# Fitting a nanobody to a charged site on phosphoglycerate mutase

A surface rich in charged side chains is already well served by water, and a binder must compensate for the hydration it displaces. The site considered here, on the 2,3-bisphosphoglycerate-dependent phosphoglycerate mutase of Rhodobacterales, combines acidic helices, basic residues in a strand and its neighbouring loops, and small nonpolar patches. All structures and binding outcomes below are predictions from a computational model, and none has been measured experimentally.

Target sequence: MTRHLILMRHAKSDWGSAGQRDHDRPLNARGRASAKALGKWLQARKLLPDEILCSSAKRTQETCSLLGLSTPPTLLKSLYLAEAQEMLAVLQGATGKTVLMIGHNPGIAEFAEDLVAEPPDHERFGDYPTGATLLLRFEIADWAELRSCTAEVEAFVIPRDLI

Starting nanobody sequence: QVQLVESGGGLVQAGGSLRLSCAASGSFFGFYVSGWYRQAPGKQRELVATINSRGRTNYADSVKGRFTISRDNAKNTVYLQMNSLKPEDTAVYYCRHIYVTPDDSIDYWGQGTQVTVSS

The two are predicted to dock like this:
Amino acid sequence: MTRHLILMRHAKSDWGSAGQRDHDRPLNARGRASAKALGKWLQARKLLPDEILCSSAKRTQETCSLLGLSTPPTLLKSLYLAEAQEMLAVLQGATGKTVLMIGHNPGIAEFAEDLVAEPPDHERFGDYPTGATLLLRFEIADWAELRSCTAEVEAFVIPRDLI
Amino acid sequence: QVQLVESGGGLVQAGGSLRLSCAASGSFFGFYVSGWYRQAPGKQRELVATINSRGRTNYADSVKGRFTISRDNAKNTVYLQMNSLKPEDTAVYYCRHIYVTPDDSIDYWGQGTQVTVSS
Repeated sequence: MTRHLILMRHAKSDWGSAGQRDHDRPLNARGRASAKALGKWLQARKLLPDEILCSSAKRTQETCSLLGLSTPPTLLKSLYLAEAQEMLAVLQGATGKTVLMIGHNPGIAEFAEDLVAEPPDHERFGDYPTGATLLLRFEIADWAELRSCTAEVEAFVIPRDLI
Repeated sequence: QVQLVESGGGLVQAGGSLRLSCAASGSFFGFYVSGWYRQAPGKQRELVATINSRGRTNYADSVKGRFTISRDNAKNTVYLQMNSLKPEDTAVYYCRHIYVTPDDSIDYWGQGTQVTVSS
């Protein structure tokens, strides 16, 4: 049985105004363009998630909205600046066949490293820049069976690769 | 500012061994990934090996079983032990160190050290 994870870091954010809470920082113009390009890339590959797990931060919500997907996100405070272990726990509770998870560094970069059997040959995999998107395939019947170092990398892209 | 200084490169006969060192000018903090990349003449730069702050290692298929990446935190140094060297391992080897932050990552590269494997 096959499960897919699309692991995406939010697109580039605005620094905002002094005193603005980090949780509320929006995307900037470049980030909005990047999110739209990522959405087109997902549709071209026919990568349509049936479950979306999205951090509650404004920048992750805006990234998700601009992907143009029909599946509504589940917004989770537990994914806001989550560590890799927290992301693992959230993913293990998922039920979708194709899950999109949208989160933040450094936890998402560490989580990506934890999941892959072998890292992709991409120089930006290690630092996971804004908009970085990893497509993983797992041979599992249930997300609760998920184990580290088992995922096959099907693709890794950054917005610079698409524009 | 972190500076990375590679050493240990040189000329070696096929079947031989070399140990590359990458010394950092400061202590490592937080989540980071250290690695070795190589670039042969006329080829694109390729990943050789990585080690993250939690000690997880990954290797390119072409070097698995022959190369070992390791880290000495007391010396702020990352090593690449290269055994059973082949002429196709000839390249400039670059050390890379990436600090991963909630904002922009901070990416450091060394200047490279030449490894030449003669037949």

Residues are numbered sequentially along each chain, without an antibody numbering scheme. Every replacement is in the nanobody, whose binding loops are CDR1, CDR2 and CDR3. Each candidate is made from, and compared with, the best design so far, called the baseline.

## 1. p.Val33Ile and p.Asp104Ile

In the starting binder, Val33 of CDR1 rests against target Gly126, and Asp104 of CDR3 forms a salt bridge with target Lys12. With both replaced by isoleucine, the candidate ranks far lower and is discarded. The model cannot place it reliably. Losing the charge pair is a plausible cause, but the two replacements cannot be separated here.

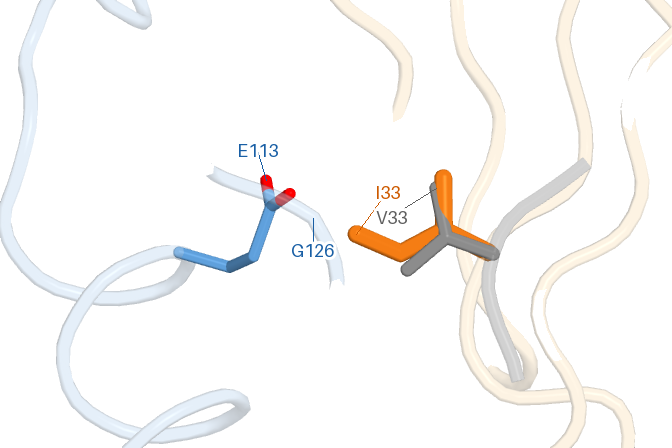
The p.Val33Ile replacement, overlaid on the baseline pose near target Glu113 and Gly126, with the old side chain gray, the new one orange and target residues blue. These views use one predicted model apiece and draw its polar contacts as dashes; some don't hold up in repeat predictions, and the text doesn't count them.

## 2. p.Arg96Lys

Binder Arg96, at the base of CDR3, has no steady contact with the target, and lysine preserves its charge. Predicted affinity falls steeply, so arginine stays. No dependable binding arrangement emerges. The contacts do not explain this, although arginine may help support the shape of the loop.

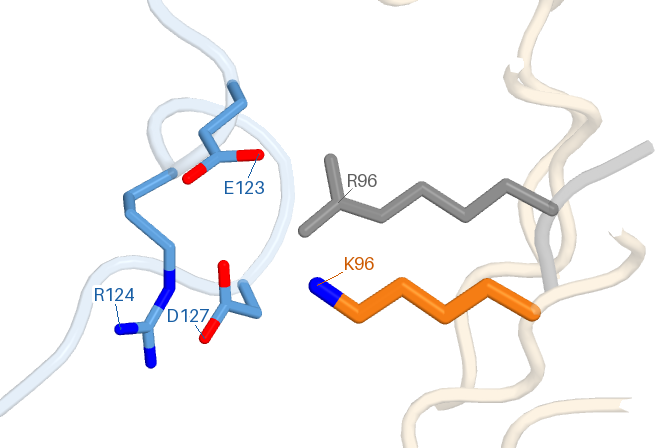
The p.Arg96Lys replacement with target Glu123, Arg124 and Asp127.

## 3. p.Val33Ser

This candidate puts a small polar serine where binder Val33 meets target Gly126. It is far less likely to bind, by the model, and is set aside. Its position on the target is uncertain. Glycine leaves the target backbone exposed, and serine may be too short and too readily hydrated to cover it.

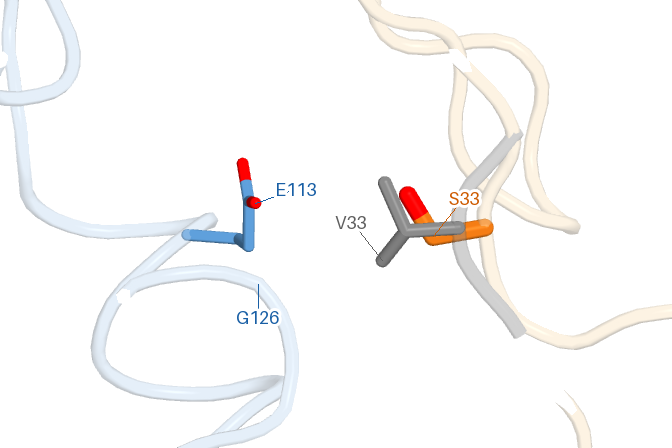
The p.Val33Ser replacement, overlaid on the baseline pose near target Glu113 and Gly126.

## 4. p.Phe31His and p.Val100Asn

Binder Phe31 lies against target Ala109 and Glu110, while binder Val100 contacts target Asn105, Pro106 and Asp127. With histidine and asparagine in their places, the design ranks far lower and the baseline stands. The model finds no convincing complex. Both replacements add polarity at packing positions, which may make burial costlier, though either could be responsible.

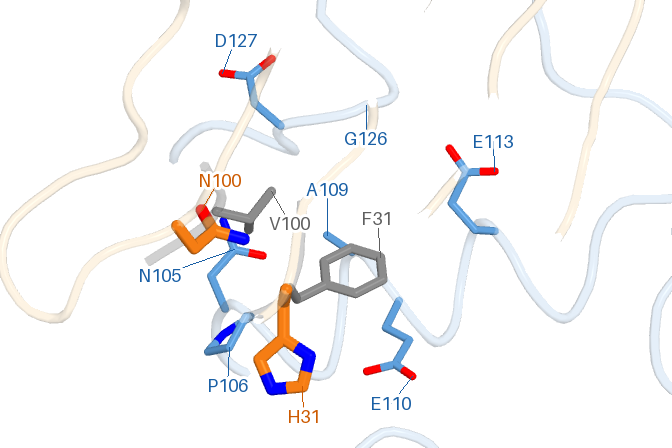
The p.Phe31His and p.Val100Asn replacements, overlaid on the baseline pose near target Asn105, Pro106, Ala109, Glu110 and Asp127.

## 5. p.Phe31Tyr

Tyrosine adds a hydroxyl to the binder ring that covers target Ala109 and Glu110. Predicted affinity rises sharply, and this candidate becomes the baseline.

The ring keeps its partners and also reaches target Pro106. Binder framework residue Leu47 gains contacts with target Pro119 and Asp121, although binder Glu46 approaches the like charge of that aspartate and binder Arg54 loses its salt bridge to target Asp114. A ring with a polar tip may suit this partly charged helix, but no single contact explains so large a gain.

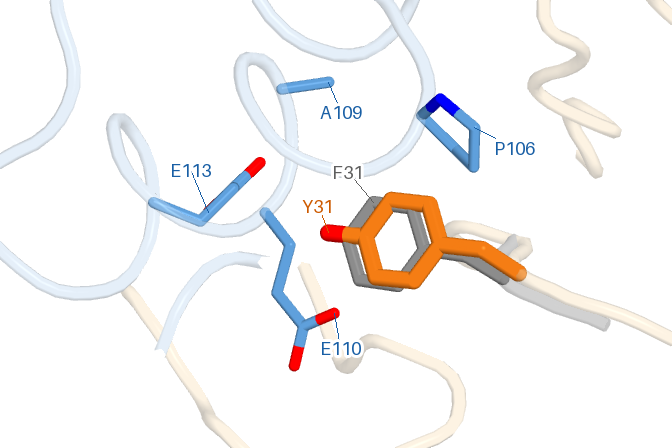
The p.Phe31Tyr replacement with target Pro106, Ala109, Glu110 and Glu113.

## 6. p.Asn58Arg

In the baseline, Asn58 of CDR2 hydrogen-bonds to the side chain and backbone of target Glu113 and touches target Pro119. Arginine here ranks higher and is carried forward.

It forms a salt bridge with target Glu113, retains the proline contact, and hydrogen-bonds to the target backbone at Glu113, Val116 and Ala117. Its long, positive side chain probably suits a place where a carboxylate lies near backbone carbonyls. In the framework, Lys64 gains a salt bridge to target Glu118, while binder Arg45 loses one to target Glu123.

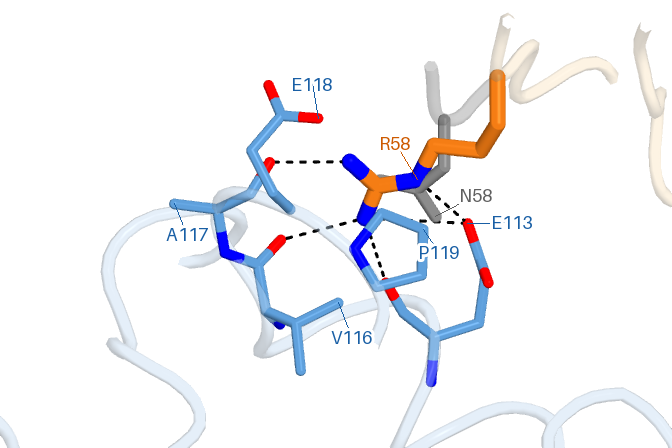
The p.Asn58Arg replacement with target Glu113, Val116, Ala117 and Pro119.

## 7. p.Arg58Tyr

Tyrosine takes the place of binder Arg58, which engages target Glu113 and the loop beyond it. The candidate is less likely to bind, by the model, so arginine remains. The tyrosine instead lies against target Asp121 and hydrogen-bonds to it, while contacts shift elsewhere in the interface. These apparently do not compensate for the lost charge pair and backbone bonds.

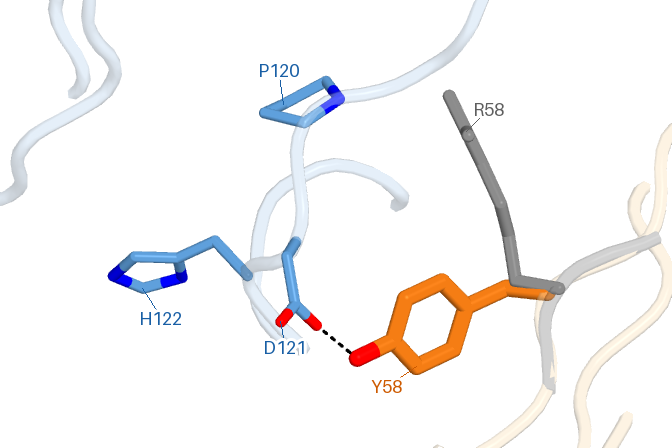
The p.Arg58Tyr replacement near target Pro120, Asp121 and His122, with the baseline binder overlaid on the new pose.

## 8. p.Val33Ile and p.Ile98Met

Binder Val33 now only grazes target Gly126, and Ile98 of CDR3 scarcely reaches target Asp127. With isoleucine and methionine respectively, predicted affinity rises, and both replacements enter the baseline.

Binder Ile33 settles against target Gly126, and binder Met98 covers target Gly126 and Asp127. The longer side chains plausibly close a gap, though neither can be credited alone. The result also casts suspicion on p.Asp104Ile in candidate 1, albeit in a different background.

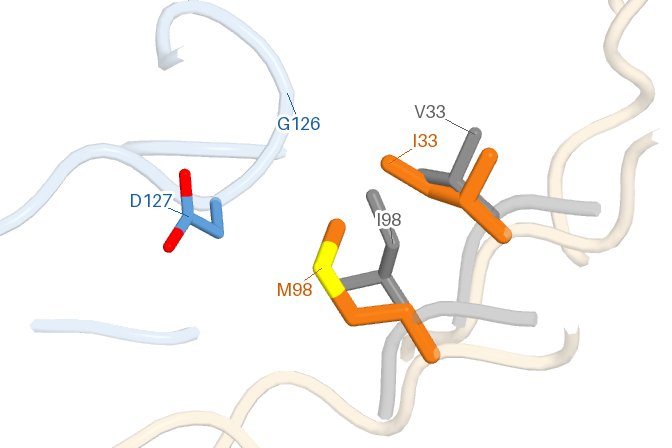
The p.Val33Ile and p.Ile98Met replacements with target Gly126 and Asp127.

## 9. p.Tyr31Phe and p.Pro102Glu

Binder Tyr31, over target Ala109 and Glu110, reverts to phenylalanine. Glutamate replaces binder Pro102, which touches target Pro106 and bonds through its backbone to target Arg9. The candidate ranks far lower and is dropped.

The glutamate nevertheless forms a salt bridge with target Arg59 and hydrogen bonds with target His10, His104 and Asn105. The phenylalanine stays on the helix, while binder Arg58 loses its salt bridge to target Glu113. Undoing the earlier gain at position 31 may explain the decline, but burying a carboxylate could also contribute.

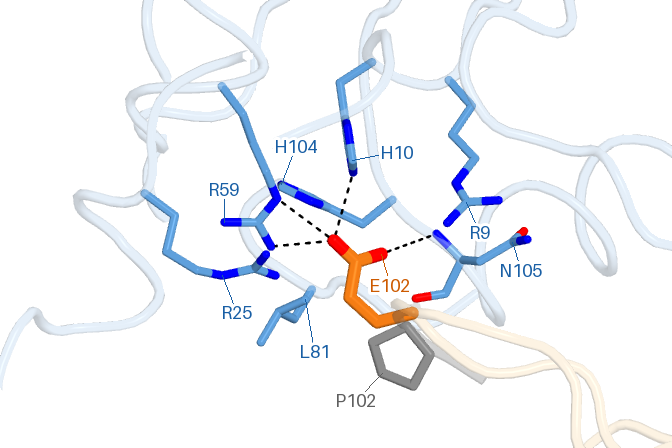
The p.Pro102Glu replacement with target Arg9, His10, Arg59, His104 and Asn105.

## 10. p.Pro102Asn

Binder Pro102, beside target Pro106 and Arg9, is changed on its own to asparagine. Predicted affinity is essentially unchanged, and the baseline keeps proline. The backbone hydrogen bond to target Arg9 survives, while packing moves to target Leu81. This suggests that the proline ring itself is dispensable.

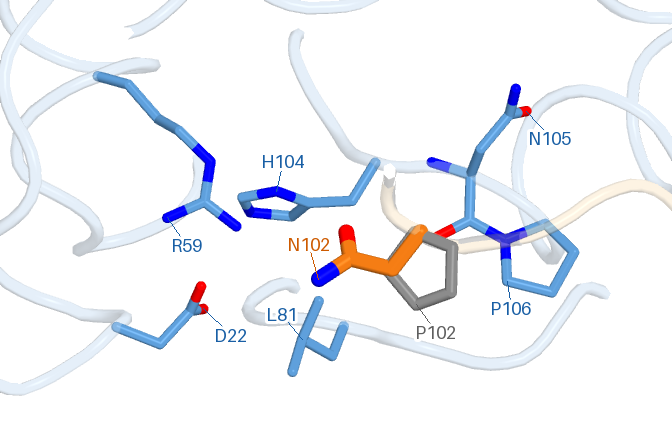
The p.Pro102Asn replacement with target Leu81, His104, Asn105 and Pro106.

## 11. p.Arg56Phe and p.Thr101Leu

Arg56 of CDR2 hydrogen-bonds to the target backbone at Glu113 and Val116 and leans on target Cys149. Binder Thr101 only brushes target Arg9, Asn105 and Pro106. With phenylalanine and leucine substituted, the design is far less likely to bind, by the model, and is not kept.

The leucine remains marginal. The phenylalanine touches target Glu113, but its ring cannot donate hydrogen bonds, and binder Arg58 switches its salt bridge from target Glu113 to Asp121. Disruption of CDR2 seems the likelier cause, although it is not isolated.

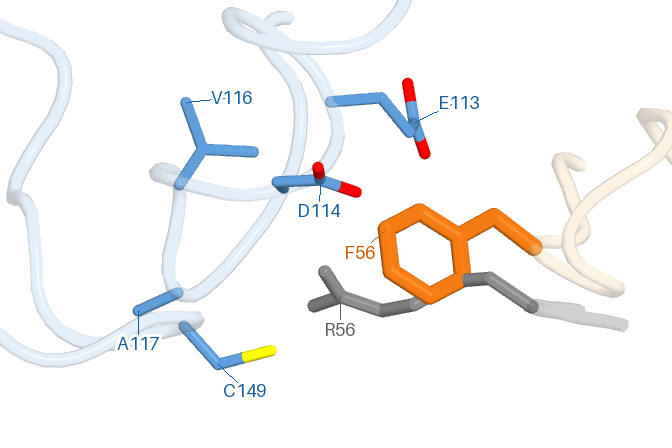
The p.Arg56Phe replacement with target Glu113, Val116 and Cys149.

## 12. p.Asp103Glu

Binder Asp103 pairs with target Arg25 and bonds through its backbone to target Arg9. Lengthened to glutamate, it ranks about level with the baseline, which is retained. Both interactions persist, but the carboxylate now lies near the like charge of target Asp22. The site appears to accept either acid, with no net benefit from extra reach.

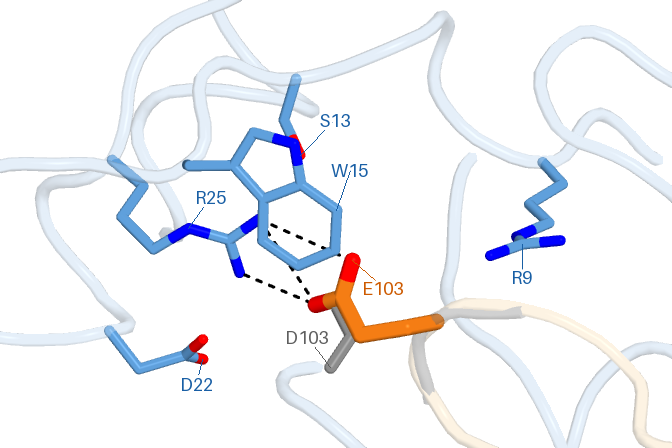
The p.Asp103Glu replacement with target Arg9, Asp22 and Arg25.

## 13. p.Tyr31Asn

Asparagine substitutes a short amide for the binder ring resting on target Ala109 and Glu110. Predicted affinity falls sharply, and tyrosine is kept. The model no longer settles on a trustworthy placement. Hydrogen-bonding capacity alone seems unable to stand in for a broad aromatic face.

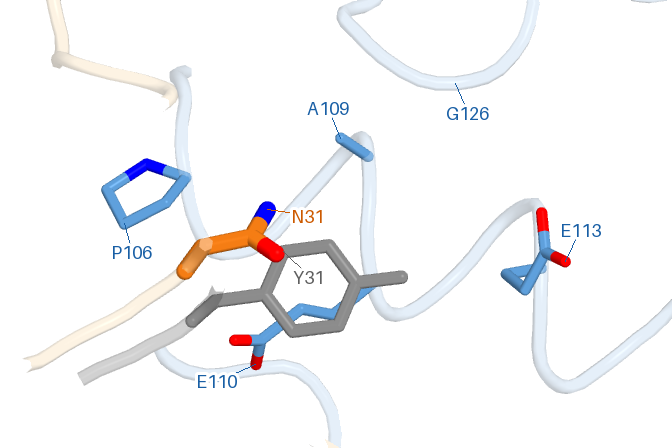
The p.Tyr31Asn replacement with target Pro106, Ala109 and Glu110.

## 14. p.Tyr31Arg

Arginine brings length and positive charge to the same binder position, where tyrosine meets target Ala109 and the acidic Glu110. The candidate ranks far lower and is rejected. Its binding geometry is unresolved. Taken with the other variants here, this suggests that ring packing matters more than an opposing charge.

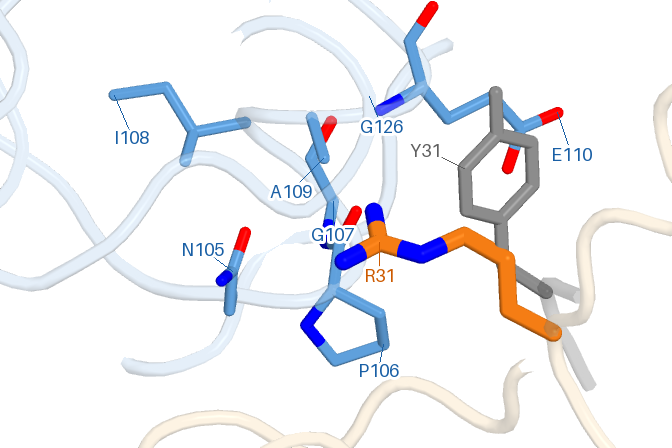
The p.Tyr31Arg replacement, overlaid on the baseline pose near target Pro106, Ala109 and Glu110.

## 15. p.Arg58Tyr

This replacement recurs in a binder that now carries Ile33 and Met98. The outgoing arginine pairs with target Glu113, bonds to the target backbone at Val116 and Ala117, and touches target Pro119. Predicted affinity falls, leaving the baseline in place.

Tyrosine lies along target Asp121, His122 and Glu123, and binder Arg56 loses its contacts with target Val116 and Cys149. As before, the ring seems to favor a different stretch of the target at the expense of the polar network.

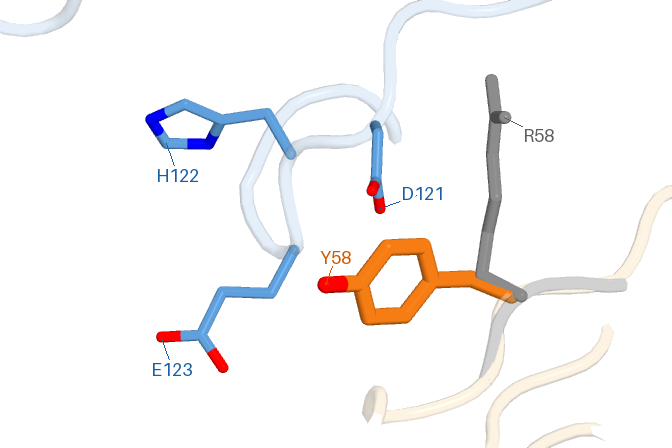
The p.Arg58Tyr replacement near target Asp121, His122 and Glu123, with the baseline binder overlaid on the new pose.

## 16. p.Arg56Tyr and p.Val100Tyr

Tyrosines replace binder Arg56, which bonds to the target backbone at Glu113 and Val116, and binder Val100, which sits against target Asn105 and Pro106. By the model, this candidate is far less likely to bind, and it goes no further. No reliable complex is available to inspect. Lost hydrogen bonds, crowding in CDR3, or both could be responsible.

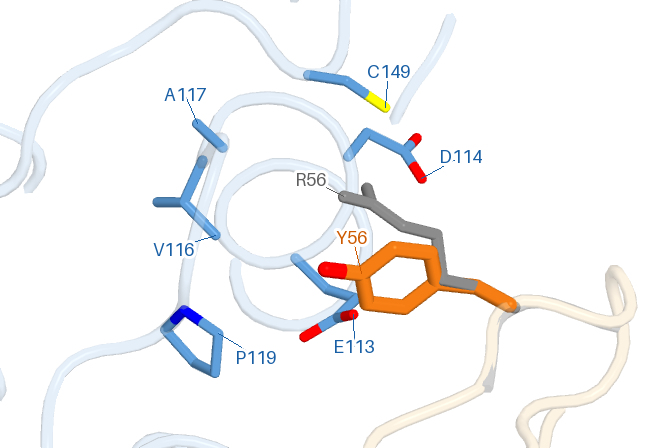
The p.Arg56Tyr replacement, overlaid on the baseline pose near target Glu113, Val116 and Cys149.

## 17. p.Arg58Asn

Binder Arg58, which spans target Glu113, Val116, Ala117 and Pro119, returns to the original asparagine. The candidate ranks lower, so arginine is retained. Asparagine still touches target Pro119, but offers target Glu113 a hydrogen bond in place of a salt bridge and gives up the backbone bonds. This supports the inference that charge and reach are useful here.

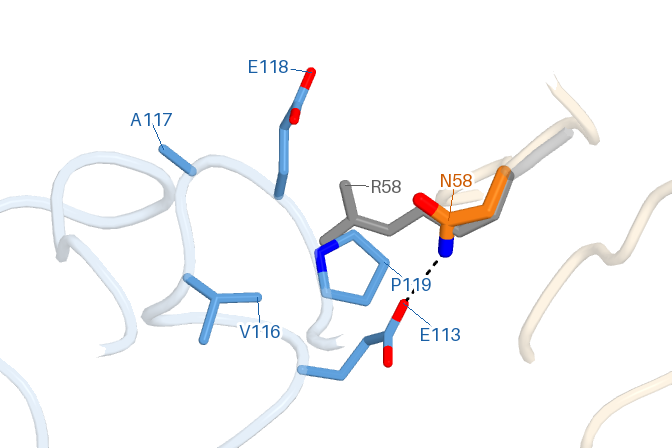
The p.Arg58Asn replacement with target Glu113, Val116, Ala117 and Pro119.

## 18. p.Ile33Thr

Binder Ile33 covers target Gly126, and threonine keeps its branched shape while being shorter and more polar. Predicted affinity falls steeply, and isoleucine stays. Threonine makes no lasting contact with the target. Together with the serine result, this points to a need for nonpolar bulk over the glycine.

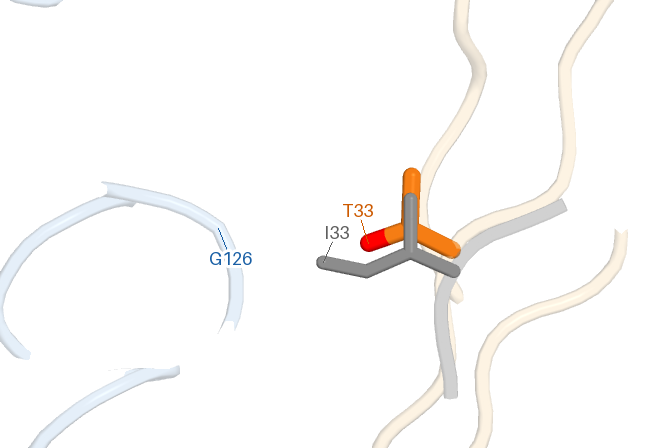
The p.Ile33Thr replacement with target Gly126.

## The resulting design

The best design overall is candidate 8, which carries p.Phe31Tyr, p.Val33Ile, p.Asn58Arg and p.Ile98Met. It ranks far higher than the starting nanobody, and its interface is predicted with confidence.

Final sequence: QVQLVESGGGLVQAGGSLRLSCAASGSFFGYYISGWYRQAPGKQRELVATINSRGRTRYADSVKGRFTISRDNAKNTVYLQMNSLKPEDTAVYYCRHMYVTPDDSIDYWGQGTQVTVSS

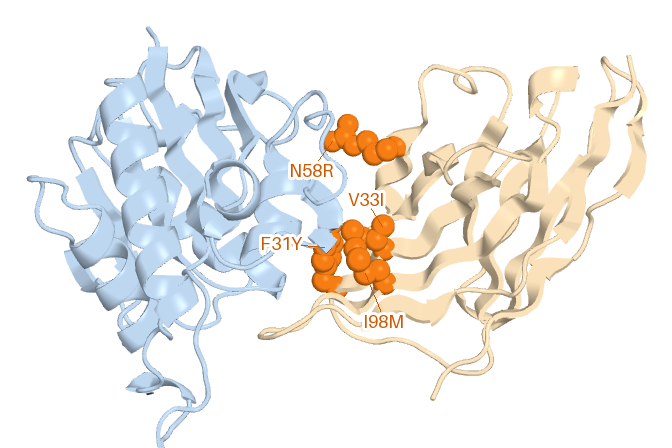
The whole final complex, with the target pale blue, the binder pale orange and the side chains that differ from the start shown as orange spheres.

## What this target asks of a binder

In CDR1, the predictions favor close packing: tyrosine at position 31 against target Ala109 and Glu110, and isoleucine at position 33 over target Gly126. Methionine at binder position 98 extends this patch to target Asp127, although its benefit is seen only together with the isoleucine.

In CDR2, they favor long, positive hydrogen-bond donors. Binder Arg58 has the clearest support, pairing with target Glu113 and bonding to the adjoining loop backbone. Binder Arg56 also engages the target backbone, but is replaced only alongside other changes, and binder Arg54 pairs with target Glu110 without ever being varied.

In CDR3, the favored design sets Val100 against target Asn105 and Pro106, and its Ser105 hydrogen-bonds to target Asp127. The binder backbone at positions 102 and 103 holds target Arg9. Proline or asparagine serves at 102, and either acid at 103 pairs with target Arg25.

The predictions argue against asparagine or arginine at binder position 31, small polar residues at 33, tyrosine or asparagine at 58, and lysine at 96. Less certainly, they discourage aromatic residues at 56 and loss of the acid at 104. Added contacts do not guarantee higher predicted affinity, and a residue with no steady target contact is not necessarily free to change.